Scientist: Which surface of the target does this minibinder cover?

Colleague: A mostly helical patch on a bacterial HTH marR-type domain-containing protein, where leucines, prolines and threonines lie among charged side chains. All the structures and outcomes here are computed predictions, untested by experiment.

Scientist: Here is the target sequence: MSVTTGDAQVRGLDELLCFDLYAASRAVTAFYRPLLDELGLTYPQYLVLVALPAEGAVAVKQIGHDLELDHGTLTPLLRRMEQAGLLTRRRSTADERRVEVALTPEGRRLRLRFDDVQCKVGDAVGLDDAEFRALQASLVRLTRAVRRAAEPPARG

And the starting binder: MSPLERRIAELRRRAYNARDLEEAADAFEEMLDLLDAVPSDDVAEAAGDVFDMVVQHYAMSGDEELKARARELIRRYERSDARYKREKARRAA

The two are predicted to dock like this:
């Protein structure tokens, strides 16, 4: 807690944006946990299934881009999910260097339940559509701006 | 609850309740040591769940140092998981 008189150097927790983001992230992911546990999914597995199209296949590279995961992290995650029967990985017939990912029938069945999960989370958040979109836009702008600021200056 | 089940539950709790990466890493590495010593399906499943948690909280971080540390843990996980799978396949043969 900051003392206003004579102590202008430190903001309290109620003015500290980084703490707001930390608390919100923990609260939201904690809310997801029991919902995803009912489906037998972890949160990263859920995100992978969200990123896959309902039909067809998508390149592993695209999944990595969409989820901001490098290859060394994504590959073992996908392997674990393939072994659980949620997705398949196959080399592209057009380019054998490219690995593509598609939902299995079981993965598709679980994905049908995601609307219910997302509705429950939306209800808990309690924002109307305009407020929700505004929050999303603010978070995207924040993330982009801070990432730009954290990039090293170009040398020479 | 068996002693093994209690140990798994303890390590899972420590990993999930960790306040930073190093606390999570300590619990995860102990879980992987347990998988190496006792290659059971229950330990492997728990190790996979903690692996997913490390991905969620640290590998997806924008902090390059945290990501690099998470990748070290992920490589460690892959070694133990591969050993477990070889042992499981041997028992099934």
């Amino acid at each position: 807690m900051s003392v206003t008189t004579g102590d202008a150097q430190v903001r309290g927790l109620d003015e500290l944006l980084c703490f707001d983001l930390y608390a919100a992230s923990r609260a939201v992911t904690a809310f997801y946990r029991p919902l995803l546990d009912e489906l037998g999914l972890t949160y990263p597995q859920y995100l992978v299934l969200v990123a896959l199209p309902a039909e067809g296949a998508v390149a592993v590279k695209q999944i990595g881009h969409d989820l901001e995961l490098d290859h060394g992290t994504l590959t073992p995650l996908l392997r674990r999910m393939e072994q659980a029967g949620l997705l398949t990985r196959r080399r592209s017939t057009a380019d054998e260097r490219r690995v593509e990912v598609a939902l299995t029938p079981e993965g598709r069945r679980l994905r049908l339940r995601f609307d219910d999960v997302q509705c429950k989370v939306g209800d808990a958040v309690g924002l109307d559509d305009a407020e929700f979109r505004a929050l999303q836009a603010s978070l995207v702008r924040l993330t982009r701006a801070v990432r730009r600021a954290a990039e090293p200056p170009a040398r020479g | 609850m068996s002693p093994l089940e209690r140990r798994i539950a303890e390590l899972r709790r420590r990993a999930y309740n960790a306040r930073d990466l190093e606390e999570a890493a300590d619990a995860f590495e102990e879980m992987l040591d347990l998988l190496d010593a006792v290659p059971s399906d229950d330990v492997a499943e728990a190790a996979g769940d903690v692996f997913d948690m490390v991905v969620q909280h640290y590998a997806m971080s924008g902090d390059e140092e945290l990501k690099a540390r998470a990748r070290e843990l992920i490589r460690r996980y892959e070694r133990s998981d591969a050993r477990y799978k070889r042992e499981k396949a041997r028992r099934a043969a």

Call the best design so far the template, with each mutant built on it. What does Glu45→Gln/Asp52→Glu do to the binder?

Colleague: Predicted affinity rises, and both swaps enter the template. They sit in helix 3, where residue 45 only grazes the target's Arg80 before and after. Glu52 keeps the aspartate's hydrogen bonds to target Thr42 and Gln45 and its salt bridge to Arg80. Longer by a carbon, it gives up contact with Pro44 but lies against Gln45, Leu77 and Arg80. That reach may be the benefit, though this pair cannot separate the swaps.

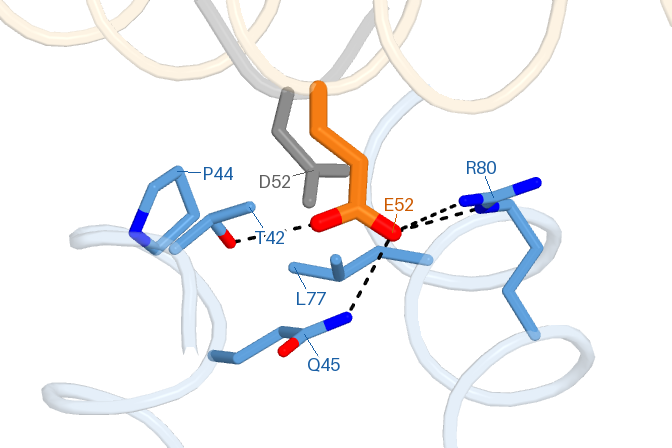
Asp52→Glu, with the old side chain gray, the new one orange, and target Thr42, Pro44, Gln45, Leu77 and Arg80 blue. The close-ups each come from a single predicted structure, whose polar contacts are dashed; the text follows the consensus of the predictions, so the two can differ.

Scientist: How about Ile74→Thr, in helix 4?

Colleague: It ranks far worse. Isoleucine rests against the target's Thr73, whereas the smaller, more polar threonine only skims Gly72, Thr73 and Pro76. The binder's Phe51 also loses target Leu77, and its Tyr58 loses a hydrogen bond to target Asp70. Hydrophobic bulk here probably helps seat the surrounding interface.

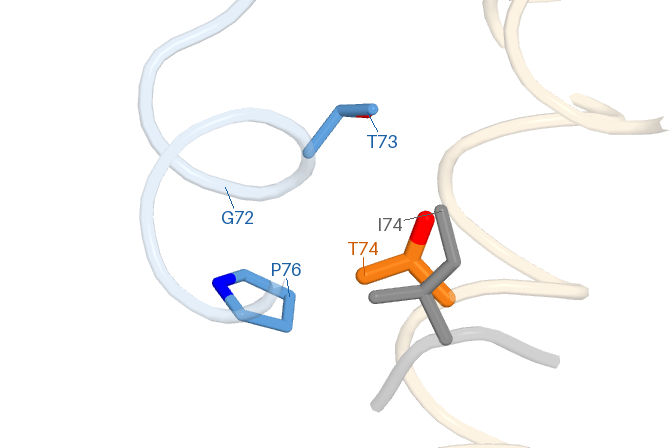
Ile74→Thr beside target Gly72, Thr73 and Pro76.

Scientist: And Val55→Leu, in helix 3?

Colleague: Predicted affinity is lower. Both side chains touch the target's Pro44 and Thr73, but leucine trades Leu69 for Leu77. The binder's Met53 leaves target Thr42, and Tyr58 again loses its hydrogen bond. Since both residues are hydrophobic, shape is the likely issue, with compact valine fitting more easily.

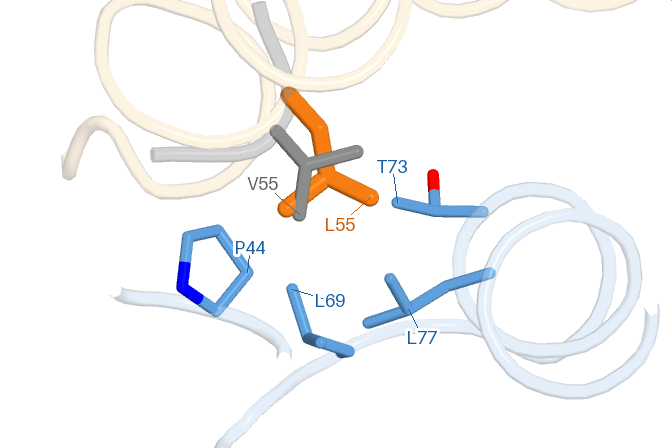
Val55→Leu among target Pro44, Leu69, Thr73 and Leu77.

Scientist: What happens with Tyr58→Arg, a turn further along?

Colleague: The predicted effect is negative. Tyrosine lies across the target's Leu69, Asp70 and Thr73 while hydrogen-bonding to Asp70. Arginine makes a salt bridge to Asp70 but drops the packing, and the charge pair apparently cannot make up for that.

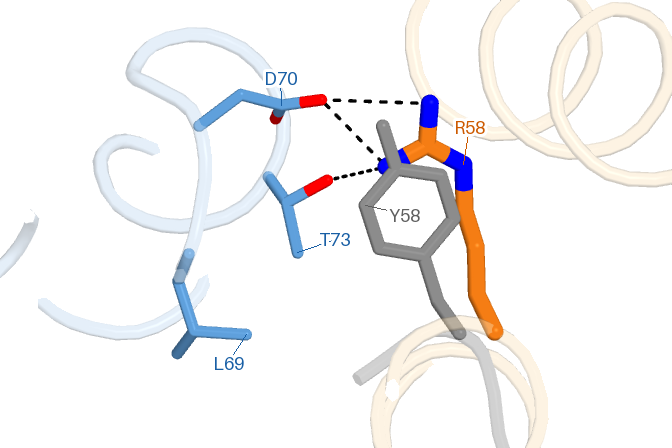
Tyr58→Arg with target Leu69, Asp70 and Thr73.

Scientist: What about Gln56→Leu/Glu78→Trp?

Colleague: Predicted affinity falls sharply. In the template, Gln56 in helix 3 rests on the target's Tyr43 and Pro44, while Glu78 in helix 4 touches target Pro76 and pairs with Arg79. The mutant cannot be placed reliably on the target, so there are no new contacts to interpret, and neither swap can be blamed alone.

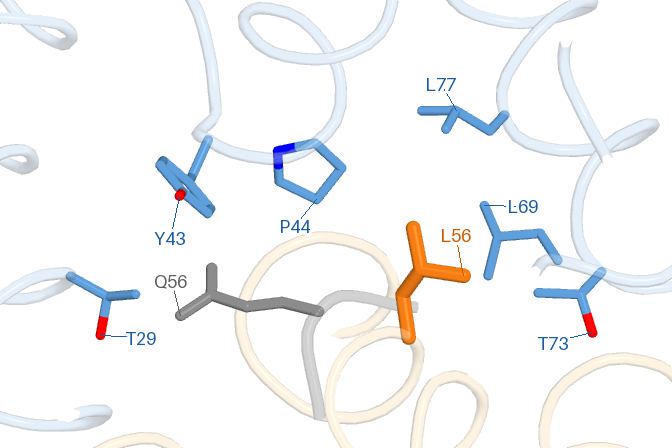
Gln56→Leu, with target residues including Tyr43 and Pro44.

Scientist: How does Phe51→Leu fare?

Colleague: Predicted affinity is much lower. From helix 3, the phenylalanine ring covers the target's Pro76, Leu77 and Arg80. Leucine merely brushes Arg80. The binder's Met60 picks up target Pro44 and Leu69, but that seems poor compensation for losing the ring's broad face.

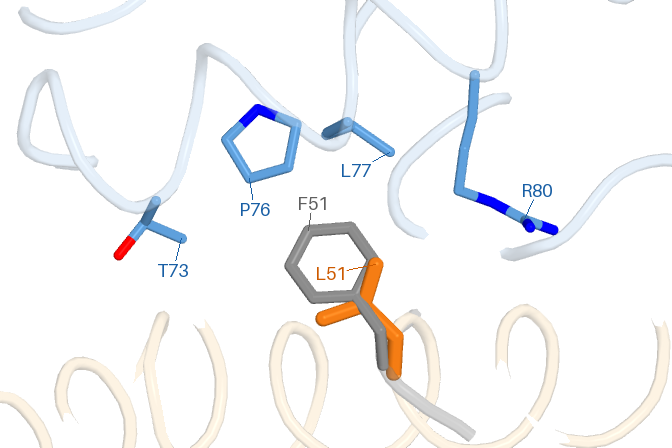
Phe51→Leu near target Thr73, Pro76, Leu77 and Arg80.

Scientist: And Glu52→Asp, which restores the starting residue there?

Colleague: That mutant ranks far worse. Aspartate still hydrogen-bonds to the target's Thr42 and Gln45 and pairs with Arg80, but no longer nestles against Gln45, Leu77 or Arg80. The binder's own Gln45 is unchanged, so this isolates position 52. In this template the longer acid matters, probably through its packing.

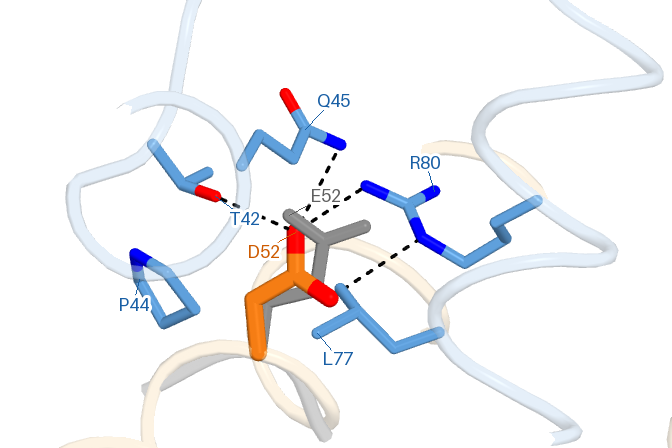
Glu52→Asp with target Thr42, Pro44, Gln45, Leu77 and Arg80.

Scientist: What comes of Tyr58→Glu/Tyr77→Phe?

Colleague: Predicted affinity is about the same, so the template stays. Glu58 leaves the target's Leu69 and Asp70 but touches and hydrogen-bonds to Thr73. In helix 4, Phe77 loses the tyrosine's faint contact with target Arg80. Tyrosine and glutamate at 58 both engage Thr73 where arginine does not, which may explain their ranking, although the second swap clouds the comparison.

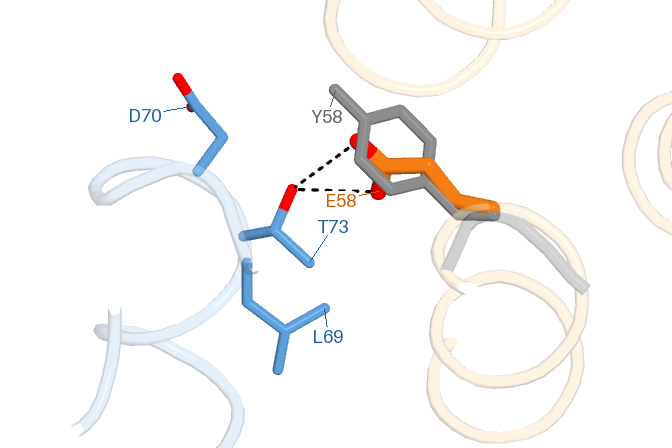
Tyr58→Glu beside target Leu69, Asp70 and Thr73.

Scientist: What does Phe51→Asp do?

Colleague: The predicted effect is strongly negative, and no dependable bound arrangement emerges. A short, charged side chain is presumably a poor cover for the target's nonpolar Pro76 and Leu77, even with Arg80 nearby.

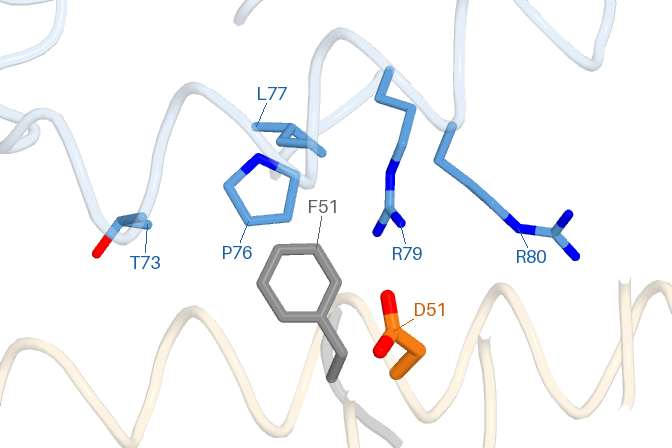
Phe51→Asp, with target residues including Pro76, Leu77 and Arg80.

Scientist: And Phe51→Trp?

Colleague: Predicted affinity falls steeply, with the binder's placement again uncertain. Tryptophan is aromatic but may be too large for the space beside the target's Pro76, Leu77 and Arg80. Together with leucine and aspartate, it suggests that this site is selective for both size and chemistry.

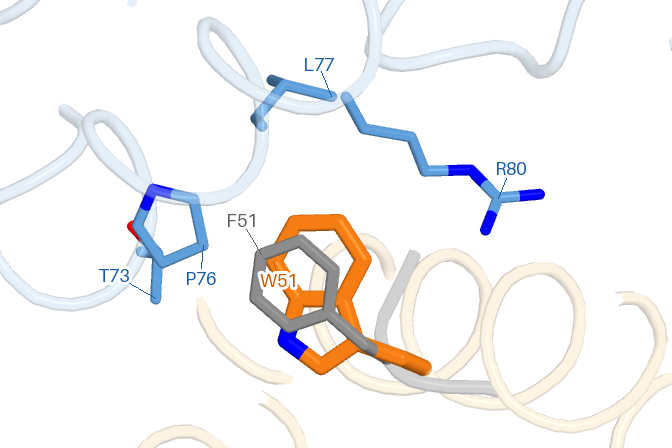
Phe51→Trp near target Thr73, Pro76, Leu77 and Arg80.

Scientist: How does Glu52→Asn rank?

Colleague: Far worse, and without a trustworthy model of the complex. Asparagine is shorter than glutamate and neutral, so it cannot form the salt bridge to the target's Arg80. Losing both reach and charge is a plausible cause.

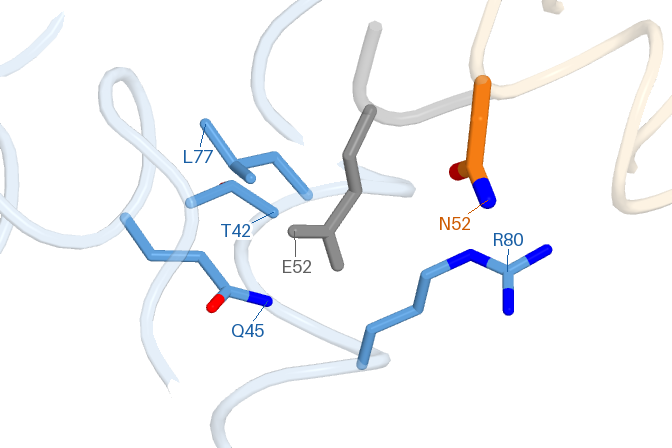
Glu52→Asn with target Thr42, Gln45, Leu77 and Arg80.

Scientist: What about Ala59→Met, in helix 3?

Colleague: Predicted affinity is higher, and Met59 joins the template. Alanine hardly reaches the target's Leu69, while methionine extends over Pro44, Leu47 and Leu69. Its flexible, nonpolar chain likely fills a hydrophobic patch that alanine leaves open. Elsewhere, the backbone of binder Gly48 gains a hydrogen bond to target Arg80, and binder Arg71 loses its salt bridge to target Asp70.

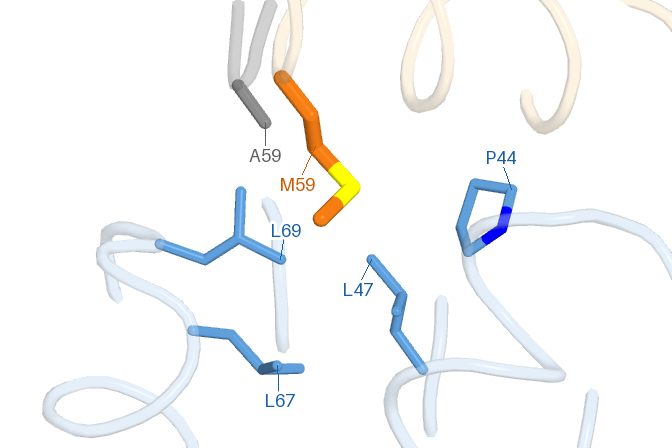
Ala59→Met among target Pro44, Leu47, Leu67 and Leu69.

Scientist: And Glu78→Ile?

Colleague: It ranks about level, so the template keeps Glu78. Isoleucine still rests on the target's Pro76 but cannot pair with Arg79, and the binder's Gly48 hydrogen bond disappears. The salt bridge seems dispensable when the packing remains.

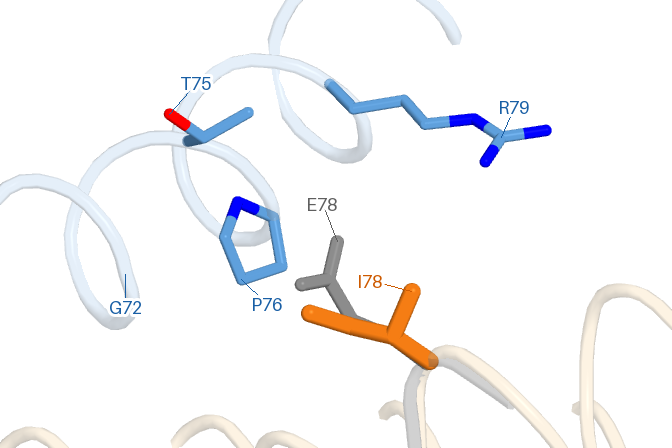
Glu78→Ile beside target Gly72, Thr75, Pro76 and Arg79.

Scientist: What is the result of Glu52→Asp/Lys85→Glu?

Colleague: The predicted effect is roughly neutral, and neither swap is kept. Asp52 holds the salt bridge to the target's Arg80 and the hydrogen bond to its Gln45, but loses the one to Thr42. In helix 4, Glu85 gives up the lysine's glancing contact with target Gln83, and binder Met59 slips off target Leu47. The contacts don't clearly explain why aspartate is tolerated here after costing so much before. It does lie against Arg80 this time, and either Met59 or Glu85 might compensate.

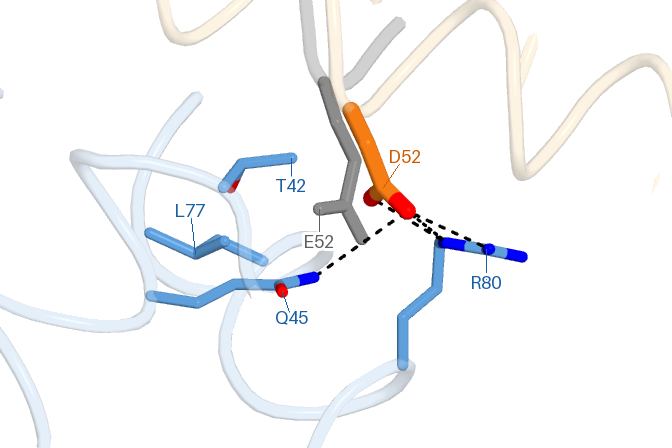
Glu52→Asp near target Thr42, Gln45, Leu77 and Arg80.

Scientist: How about Asp81→Tyr, in helix 4?

Colleague: It ranks better and becomes the template. Aspartate has no lasting contact with the target, whereas tyrosine leans on target Arg79 and hydrogen-bonds to Gln83. The binder's Tyr77 also settles onto target Pro76. A ring tipped with a hydroxyl probably suits this spot because it offers both a flat surface for arginine and a polar partner for glutamine.

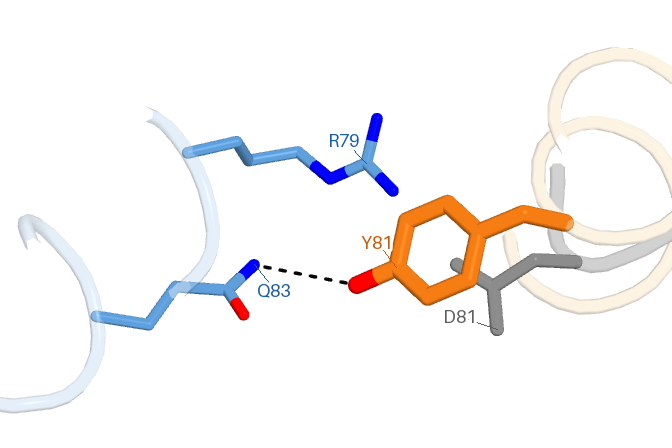
Asp81→Tyr with target Arg79 and Gln83.

Scientist: Which design is best overall?

Colleague: The one carrying Glu45→Gln/Asp52→Glu/Ala59→Met/Asp81→Tyr. It ranks far better than the start, and its interface is predicted with confidence.

Its sequence is: MSPLERRIAELRRRAYNARDLEEAADAFEEMLDLLDAVPSDDVAQAAGDVFEMVVQHYMMSGDEELKARARELIRRYERSYARYKREKARRAA

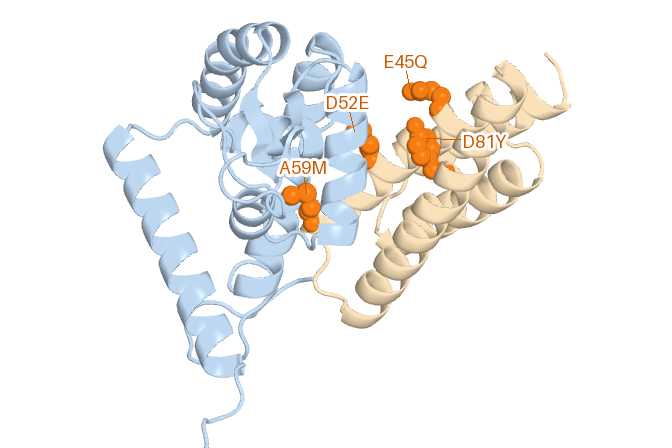
The whole final complex, with the target pale blue, the binder pale orange, and side chains that differ from the start as orange spheres.

Scientist: So what does this target want from a binder?

Colleague: The predictions favor an interface carried by helix 3 and supported by helix 4. At its center, they favor phenylalanine at binder position 51, over the target's Pro76, Leu77 and Arg80, and an acid at 52 for target Thr42, Gln45 and Arg80. Glutamate is the safer acid, since aspartate holds up in only one setting.

Around these, they favor compact valine at 55, a long nonpolar side chain such as methionine at 59 for target Pro44, Leu47 and Leu69, isoleucine at 74 against target Thr73, and tyrosine at 81 for target Arg79 and Gln83. Binder positions 58 and 78 look more tolerant, perhaps so long as they stay against target Thr73 and Pro76, respectively.

They disfavor shrinking, enlarging or charging the binder's Phe51, a short neutral residue at 52, leucine at 55, a small polar residue at 74, and leucine at 56 combined with tryptophan at 78. They also disfavor giving up close packing for a salt bridge alone, as arginine does at 58.